Target, tyrosine recombinase XerC from bacteria: MKETIDNYLKYLTYERGSSVHTLKAYTEDFDVFLRFCGEAGIQSFAEIDYRVLMNYLTELSERRLKASSLERKIASLKSLYKYLLREGIVKKNPADLLSSPKKEKRLPAVLEKNEALDLLESIPEDNPLSLRDKTMLTLLYASGLRVSELTGLDIHDIDYRQGVVRVIGKGSKERIVPTGETARKLLAGYLAVREEFCPPDGDRALFLTRRGKRISDRMIRYILEGYIAKLAVNKNVHPHTLRHTFATHLLENGANIRVIQEMLGHSSLSTTQIYTHLSPEKLKESYDKFHPHA
Starting binder, a 75-residue minibinder: MKEYLEILEDELKKGDKEEAIILLFMLKDFVIDLIELIEENPDIKPEEIEEYIKESFEDILEAFEEQKEYLKSQQ

Predicted structure:
Amino acid sequence: MKETIDNYLKYLTYERGSSVHTLKAYTEDFDVFLRFCGEAGIQSFAEIDYRVLMNYLTELSERRLKASSLERKIASLKSLYKYLLREGIVKKNPADLLSSPKKEKRLPAVLEKNEALDLLESIPEDNPLSLRDKTMLTLLYASGLRVSELTGLDIHDIDYRQGVVRVIGKGSKERIVPTGETARKLLAGYLAVREEFCPPDGDRALFLTRRGKRISDRMIRYILEGYIAKLAVNKNVHPHTLRHTFATHLLENGANIRVIQEMLGHSSLSTTQIYTHLSPEKLKESYDKFHPHA
Amino acid sequence: MKEYLEILEDELKKGDKEEAIILLFMLKDFVIDLIELIEENPDIKPEEIEEYIKESFEDILEAFEEQKEYLKSQQ
């Protein structure tokens, strides 16, 4: 059996051009598999049926392997038996019936709440563009502004002493929105560098593009998508998992100002750890309420 | 319209993996936005759709350039 596996690994190397990483992983998998076969008194691949493979995989699952590790071991067995069948070493492929364990579909809901806190914390304050972005996103989260209200803000709508923002909604109705201390500091910092965006003389727009124009609702959406994409890459999280729930929830429905204020008050790594301890069932219930199953 | 698509294609080919993913996220949002525009405005004229697409691509390119500068400042 070992000689046959060695020949298969050579086939992967020279005829399929498999990477060194793949070959190392498969070598390790087959060493474990051969040890199992030896302990079970199995000396040929012809003795291995579907039941033998399931017993092997069941024994491995008792070692608390991650679903991705078990998925790789199933893939290596399927690949081996394709080779064995093609070379005439076996007459049937018992690995064909194996199913990979599915990844948890609801894990993204937990990460998305942590991703909101990570996103705000990750934005630096040391350059005009990132400070603008952090200020805008903090106002959206903490003050419950709509995107159109944010883009419509003028410089004179800000009261630093009171920590409030005057918002003019549809029908010219004014409302006074408290910002909180974090947003107040960010606003003050941004206004100190606003002129670096080179606005026209007398321009009243609070938030500007790099070209000195009033920022548009679409541009805020695209800026947010950029930070979400970066967060997904840096955390090794699948991009599709993050993009739909986070962006849509925050921009279309507005954020619950009380919940966001509590999250911003916990601007540390411990907030991420605390949220990770929440029950998956609780988070699934909340997620299903907001995102009808597709 | 053709020149904006060519610019976007060129940026995807030149960018590293992170820049390409950022641009693809922005393009995904644009596609959803365009679908919603058409569905919510059944009487919308082709000229209005074309203008919306042009404005959206201008905003995408501007946001993408800002995000590229942000990435450089983080290295």

Where does this binder sit? Its second and third helices lie against a mostly helical surface of the target. Part of that surface is greasy: the target's Y222, A229, V233 and M219. Part is strongly positive: the target's R132, R210, R218, R221 and K230. Among them sits an acid, the target's E225. The binder answers with oily side chains such as I21, I22 and F25, and with acids such as E55, D59, E66 and E69.

Keep one caution in mind throughout: every structure and every outcome here is computed by a model, plausible but never tested at the bench.

## D29Q

The first mutant changes one residue in the binder's helix 2. Estimate whether D29Q improves, impairs or maintains binding.

It likely improves it, and by a large margin in the prediction. The binder's D29 pairs with the target's R221 but also sits close to E225, acid beside acid. Q29 still touches R221, Y222 and E225, without the charge. The likely reason is that losing the repulsion is worth more than losing the salt bridge, though the pose shifts too. D29Q is carried forward in the incumbent.

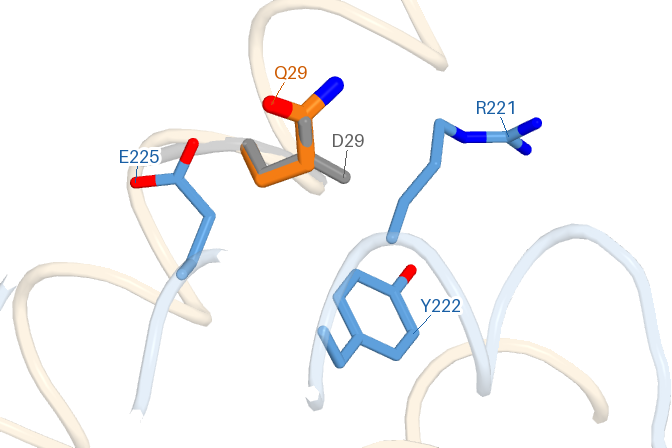
D29Q, with the old side chain in gray, the new one in orange and the target's R221, Y222 and E225 in blue. The close-ups each come from a single predicted structure, whose polar contacts are dashed; the discussion ignores those that don't recur across predictions.

## D33E/E55W

Suppose someone swapped in D33E on helix 2 and E55W on helix 3. Would that be an upgrade for binding?

No, a downgrade, the model predicts. E33 keeps the salt bridge that D33 makes with the target's R221. W55, however, gives up E55's salt bridge with R218 and scarcely meets that arginine, while Q29 loses its hold on R221. A neutral ring in place of an acid beside an arginine may explain the loss, but the two edits are not separated. The incumbent stays.

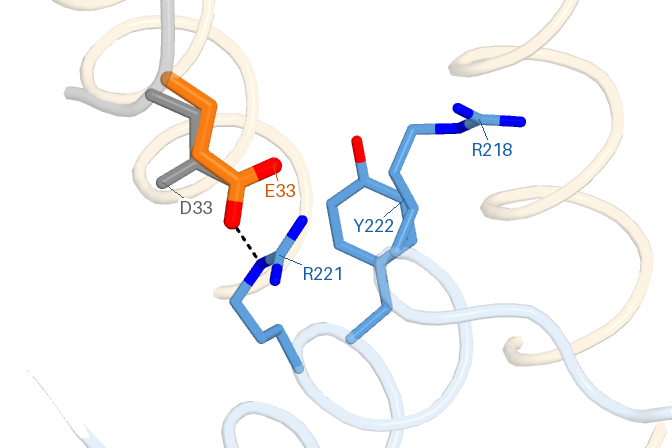
D33E near the target's R218, R221 and Y222.

## L24P/E39D/E50Y

Now three edits: L24P and E39D on helix 2, E50Y on helix 3. Tell me plainly: do they help or harm the binder's binding?

They harm it, by the model's estimate. Do the contacts say why? Hardly. The binder's L24 only grazes the target's F246, and so does P24. Residue 39 has no steady partner before or after, and residue 50 loses only a faint brush with T271. I21 even gains A229. One suspicion is that proline, a poor fit inside a helix, disturbs helix 2. The incumbent stays.

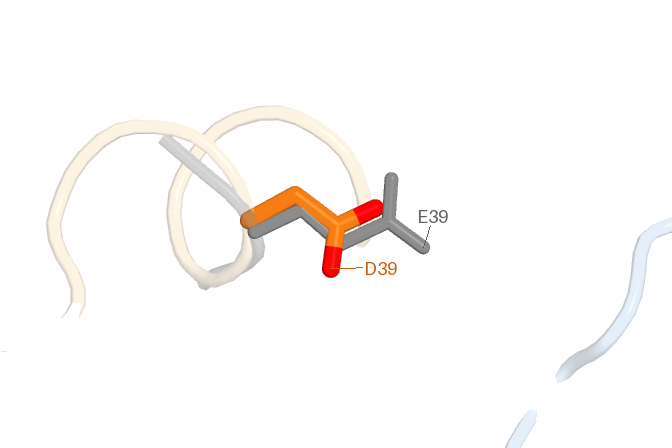
E39D, with no target residue close enough to be drawn.

## M26L/V31M

Both edits here trade one oily side chain for another on helix 2. Estimate whether M26L/V31M improves, impairs or maintains binding.

It likely impairs it, in the model's view. That may surprise you, since L26 still rests on the target's Y222, and M31 keeps L250 and adds M263. But the pose shifts, and elsewhere D59 loses its hydrogen bond to S216, Y70 leaves S130, and F25 exchanges E225 for A232. Perhaps the added greasy contact does not repay those losses. The incumbent stays.

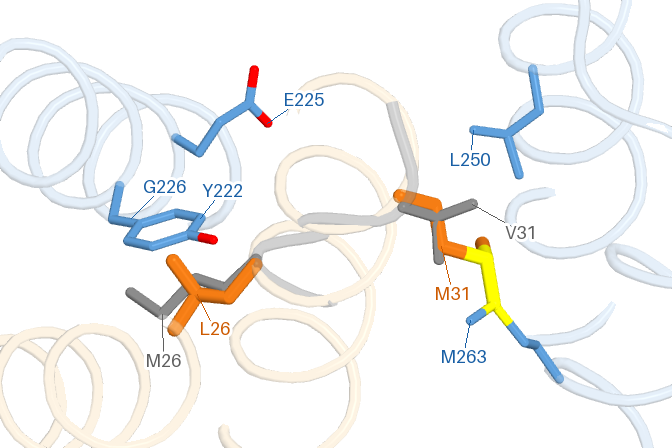
M26L and V31M near the target's Y222, E225, G226, L250 and M263.

## M1N/D59P

Suppose someone swapped in M1N at the binder's first residue and D59P on helix 3. Would that be an upgrade for binding?

No, a downgrade, and a large one as predicted. The binder's D59 has a salt bridge with the target's R218, a hydrogen bond to S216 and a contact with Y222. P59 still lies against R218, Y222 and now M219, but it has no charge to offer. M1, meanwhile, gives up I274 when it becomes N1. Losing the acid beside R218 is a likely part of the damage, though the pair was tried together. The incumbent stays.

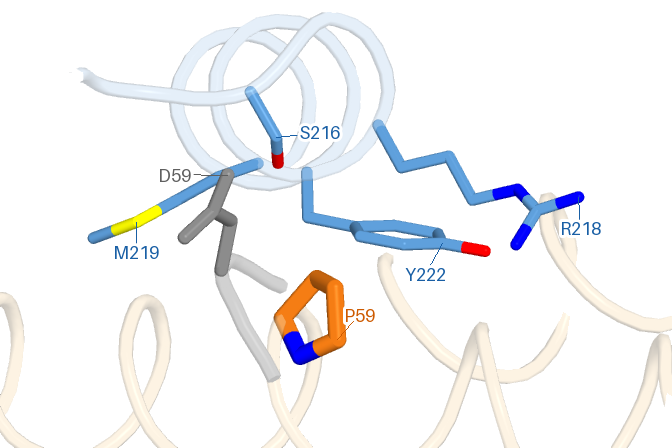
D59P near the target's S216, R218, M219 and Y222.

## Q74E

Near the end of helix 3, the binder's Q74 does little more than graze the target's P124. Tell me plainly: does Q74E help or harm the binder's binding?

Neither, really; the prediction hardly moves. E74 does form a salt bridge with the target's K230, as opposite charges should. Yet the pose shifts and I22 loses its own contact with K230, so the gain may simply be offset. The incumbent stays.

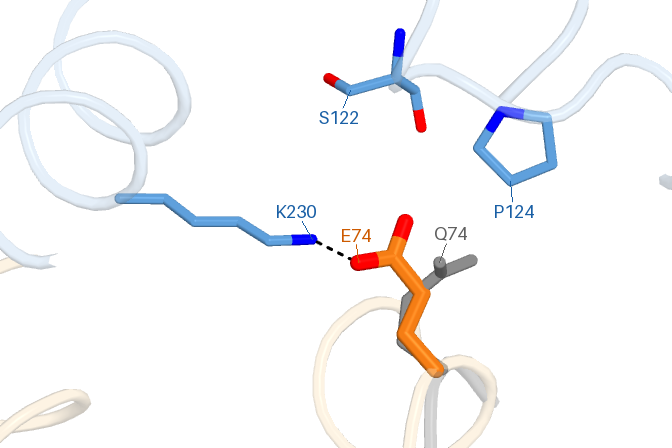
Q74E near the target's S122, P124 and K230.

## I22V/L71E

Here one edit trims a side chain on helix 2 and the other puts a charge on helix 3. Estimate whether I22V/L71E improves, impairs or maintains binding.

It likely maintains it, according to the model. V22 keeps the target's K230 but loses A229, as a smaller side chain might. E71 stays against K230 and adds a salt bridge, and Q67 gains a hydrogen bond to the backbone of I223. Gains and losses appear to balance. The incumbent stays.

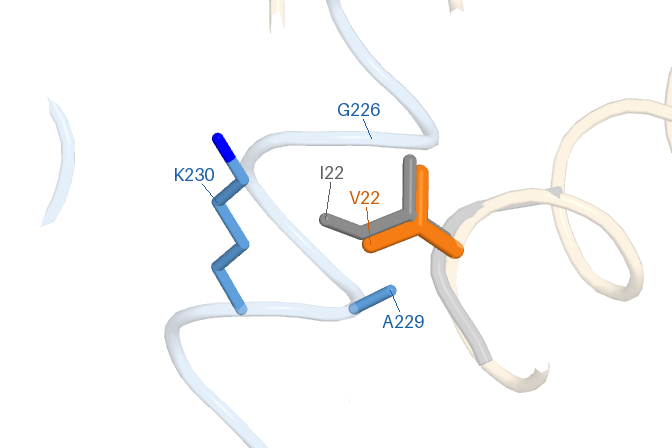
I22V near the target's G226, A229 and K230.

## K17F/I21V/Q67F

Suppose someone swapped in K17F and I21V on helix 2, with Q67F on helix 3. Would that be an upgrade for binding?

Yes, a plain upgrade in the prediction. The binder's K17 has no steady partner, whereas F17 reaches the target's L242. V21 keeps V233, just as I21 did. F67 gives up Q67's hydrogen bond to K230, but holds G226 and Y227 and adds I223. The two new aromatic rings probably gain by covering greasy surface, though no mutant tests either alone. All three edits join D29Q in the incumbent.

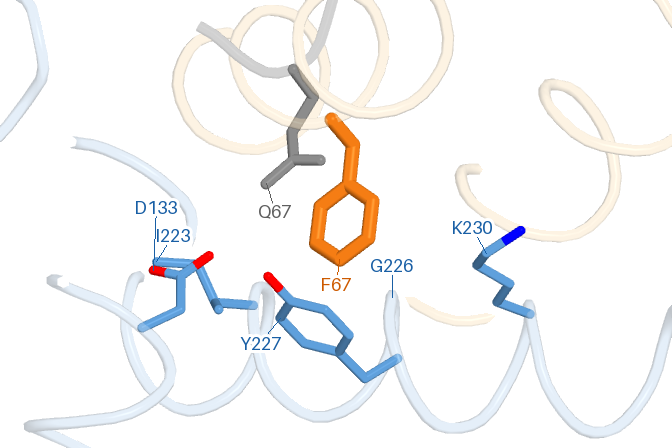
Q67F near the target's D133, I223, G226, Y227 and K230.

## M26I/Y70I

Two isoleucines come next, one on helix 2 and one on helix 3. Tell me plainly: does M26I/Y70I help or harm the binder's binding?

It helps, the model predicts, and plainly so. I26 keeps the target's Y222. I70 leaves Y70's partners P124, Y227 and K230 for L129 and S130. The pose shifts as well: M1 gains L264 and Q74 gains a hydrogen bond to K230, while Y52 loses R218. A compact oily side chain may suit the spot by L129, but the credit cannot be divided. Both edits are carried forward.

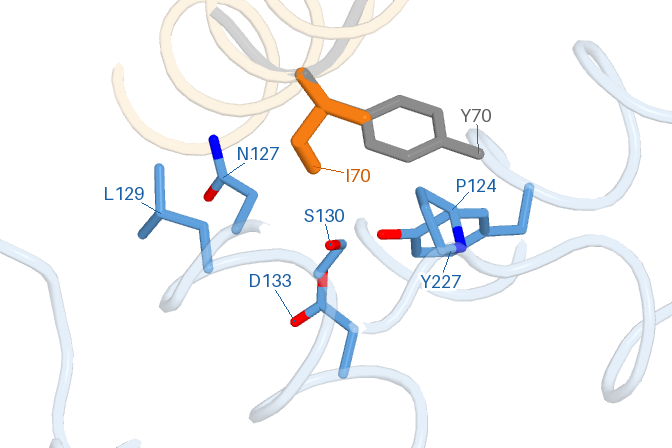
Y70I near the target's P124, N127, L129, S130, D133 and Y227.

## D33E/P46E/I60V

D33E returns, now with P46E and I60V on helix 3. Estimate whether this mutant improves, impairs or maintains binding.

It likely maintains it, as modelled. E33 again keeps the salt bridge with the target's R221, V60 keeps Y222, and residue 46 touches nothing steadily in either form. These are like-for-like swaps where contact exists, which fits a flat result. Around them, F17 loses L242 and I22 loses A229, while S56 gains R218. The incumbent stays.

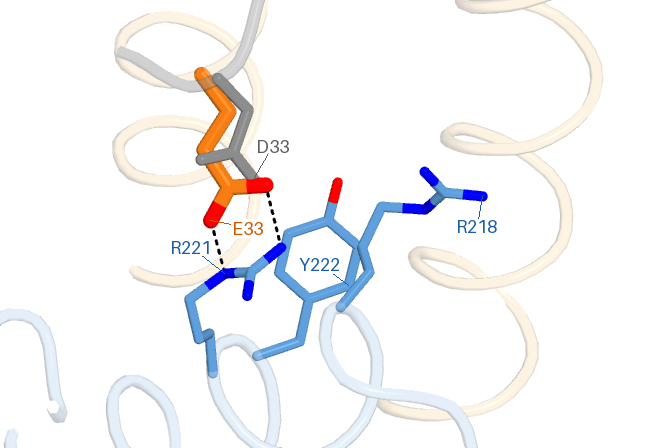
D33E near the target's R218, R221 and Y222.

## F25A

The binder's F25 touches four target residues: E225, I228, A229 and H249. Suppose someone swapped in F25A. Would that be an upgrade for binding?

No, more of a wash, by the model's estimate. Are you expecting worse? A25 keeps only E225 from that set and picks up F246, while I22 loses A229 and L24 loses F246. The lost contacts do not explain so mild a result; the shifted pose may compensate in ways they don't show. The incumbent stays.

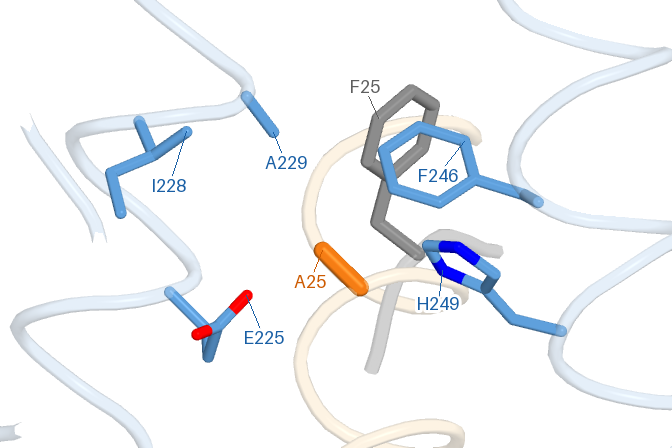
F25A near the target's E225, I228, A229, F246 and H249.

## I22N/Q29E

Now a polar side chain replaces the binder's I22, and an acid returns at position 29. Tell me plainly: does I22N/Q29E help or harm the binder's binding?

It harms it, with a large predicted drop. The model no longer settles on a trustworthy placement, so there are no new contacts to read. What is at stake is I22's contact with the target's A229, and Q29's with R221, Y222 and E225. Q29E brings a negative charge back toward E225, and I22N puts a polar group against a greasy spot; either or both could be to blame. The incumbent stays.

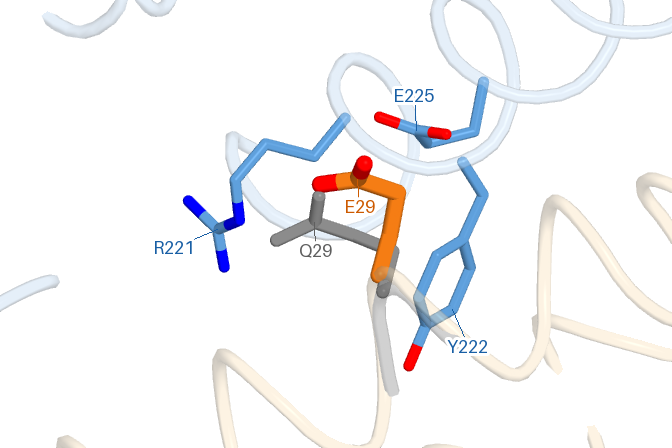
Q29E near the target's R221, Y222 and E225.

## I26P/E36R

Both edits fall on helix 2. Estimate whether I26P/E36R improves, impairs or maintains binding.

It likely impairs it, and severely, in the model's view. Again no reliable placement emerges. The binder's I26 rests on the target's Y222, and E36 only skims K103. Proline in mid-helix is a reasonable suspect, and R36 would set positive against positive, but the two are not tested apart. The incumbent stays.

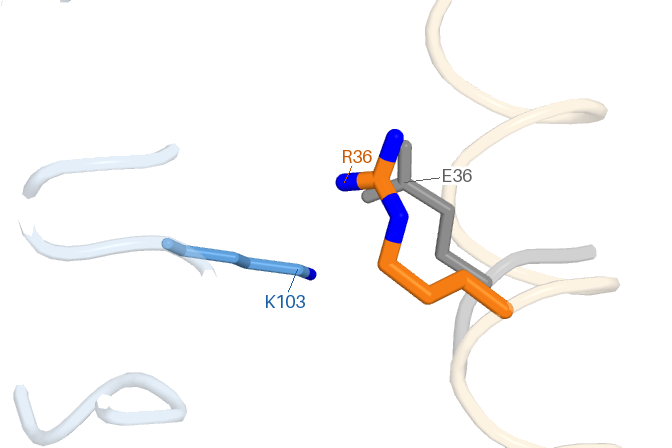
E36R near the target's K103.

## F25Y/I38V

Suppose someone swapped in F25Y and I38V, both on helix 2. Would that be an upgrade for binding?

No, more of a wash, the model predicts. Y25 keeps the target's E225, I228 and A229 and loses H249. Residue 38 has no steady partner in either form. The ring stays and so do most of its contacts, which probably accounts for the small effect. The incumbent stays.

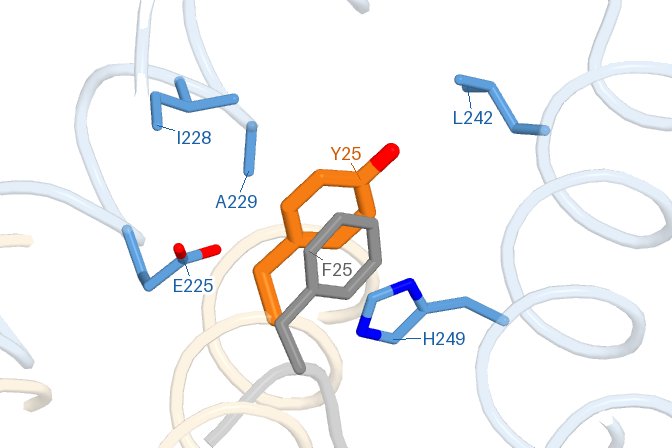
F25Y near the target's E225, I228, A229, L242 and H249.

## What this target wants

The best design overall carries D29Q, K17F, I21V, Q67F, M26I and Y70I, and its predicted binding is far stronger than the start's.

Final binder: MKEYLEILEDELKKGDFEEAVILLFILKQFVIDLIELIEENPDIKPEEIEEYIKESFEDILEAFEEFKEILKSQQ

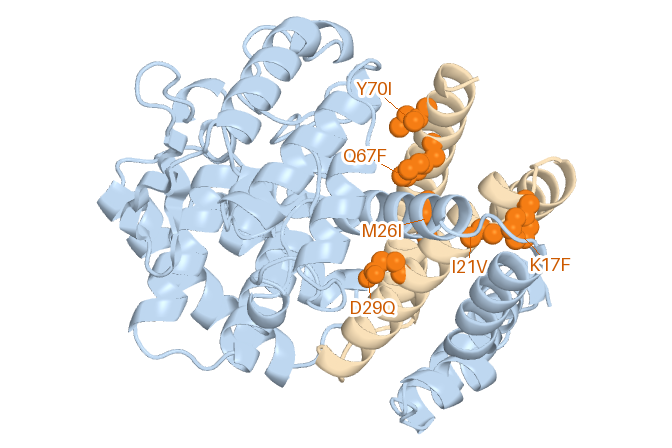
The whole final complex, target in pale blue and binder in pale orange, with the side chains that differ from the start as orange spheres.

So what do the predictions favor? At position 29, facing the target's R221, Y222 and E225, a neutral polar side chain: glutamine in place of aspartate is the clearest lesson, because it was tried alone. At 33, an acid for R221, with aspartate or glutamate both apparently acceptable. At 59, an acid for R218; the case for one at 55 is similar but weaker, since each loss came with another edit.

Along helix 2, oily side chains suit 21, 22 and 26, against V233, A229 and Y222. Position 25 looks forgiving, taking phenylalanine, tyrosine or even alanine. Aromatic rings at 17 and 67, and isoleucine at 70, arrived in winning groups, so their separate worth is uncertain.

What should a designer avoid? An acid facing E225, the loss of an acid that pairs with an arginine, and probably proline within the binding helices: every mutant carrying one is predicted to be worse, though never by itself. And a new salt bridge with K230, from 74 or 71, is no guarantee of a predicted gain.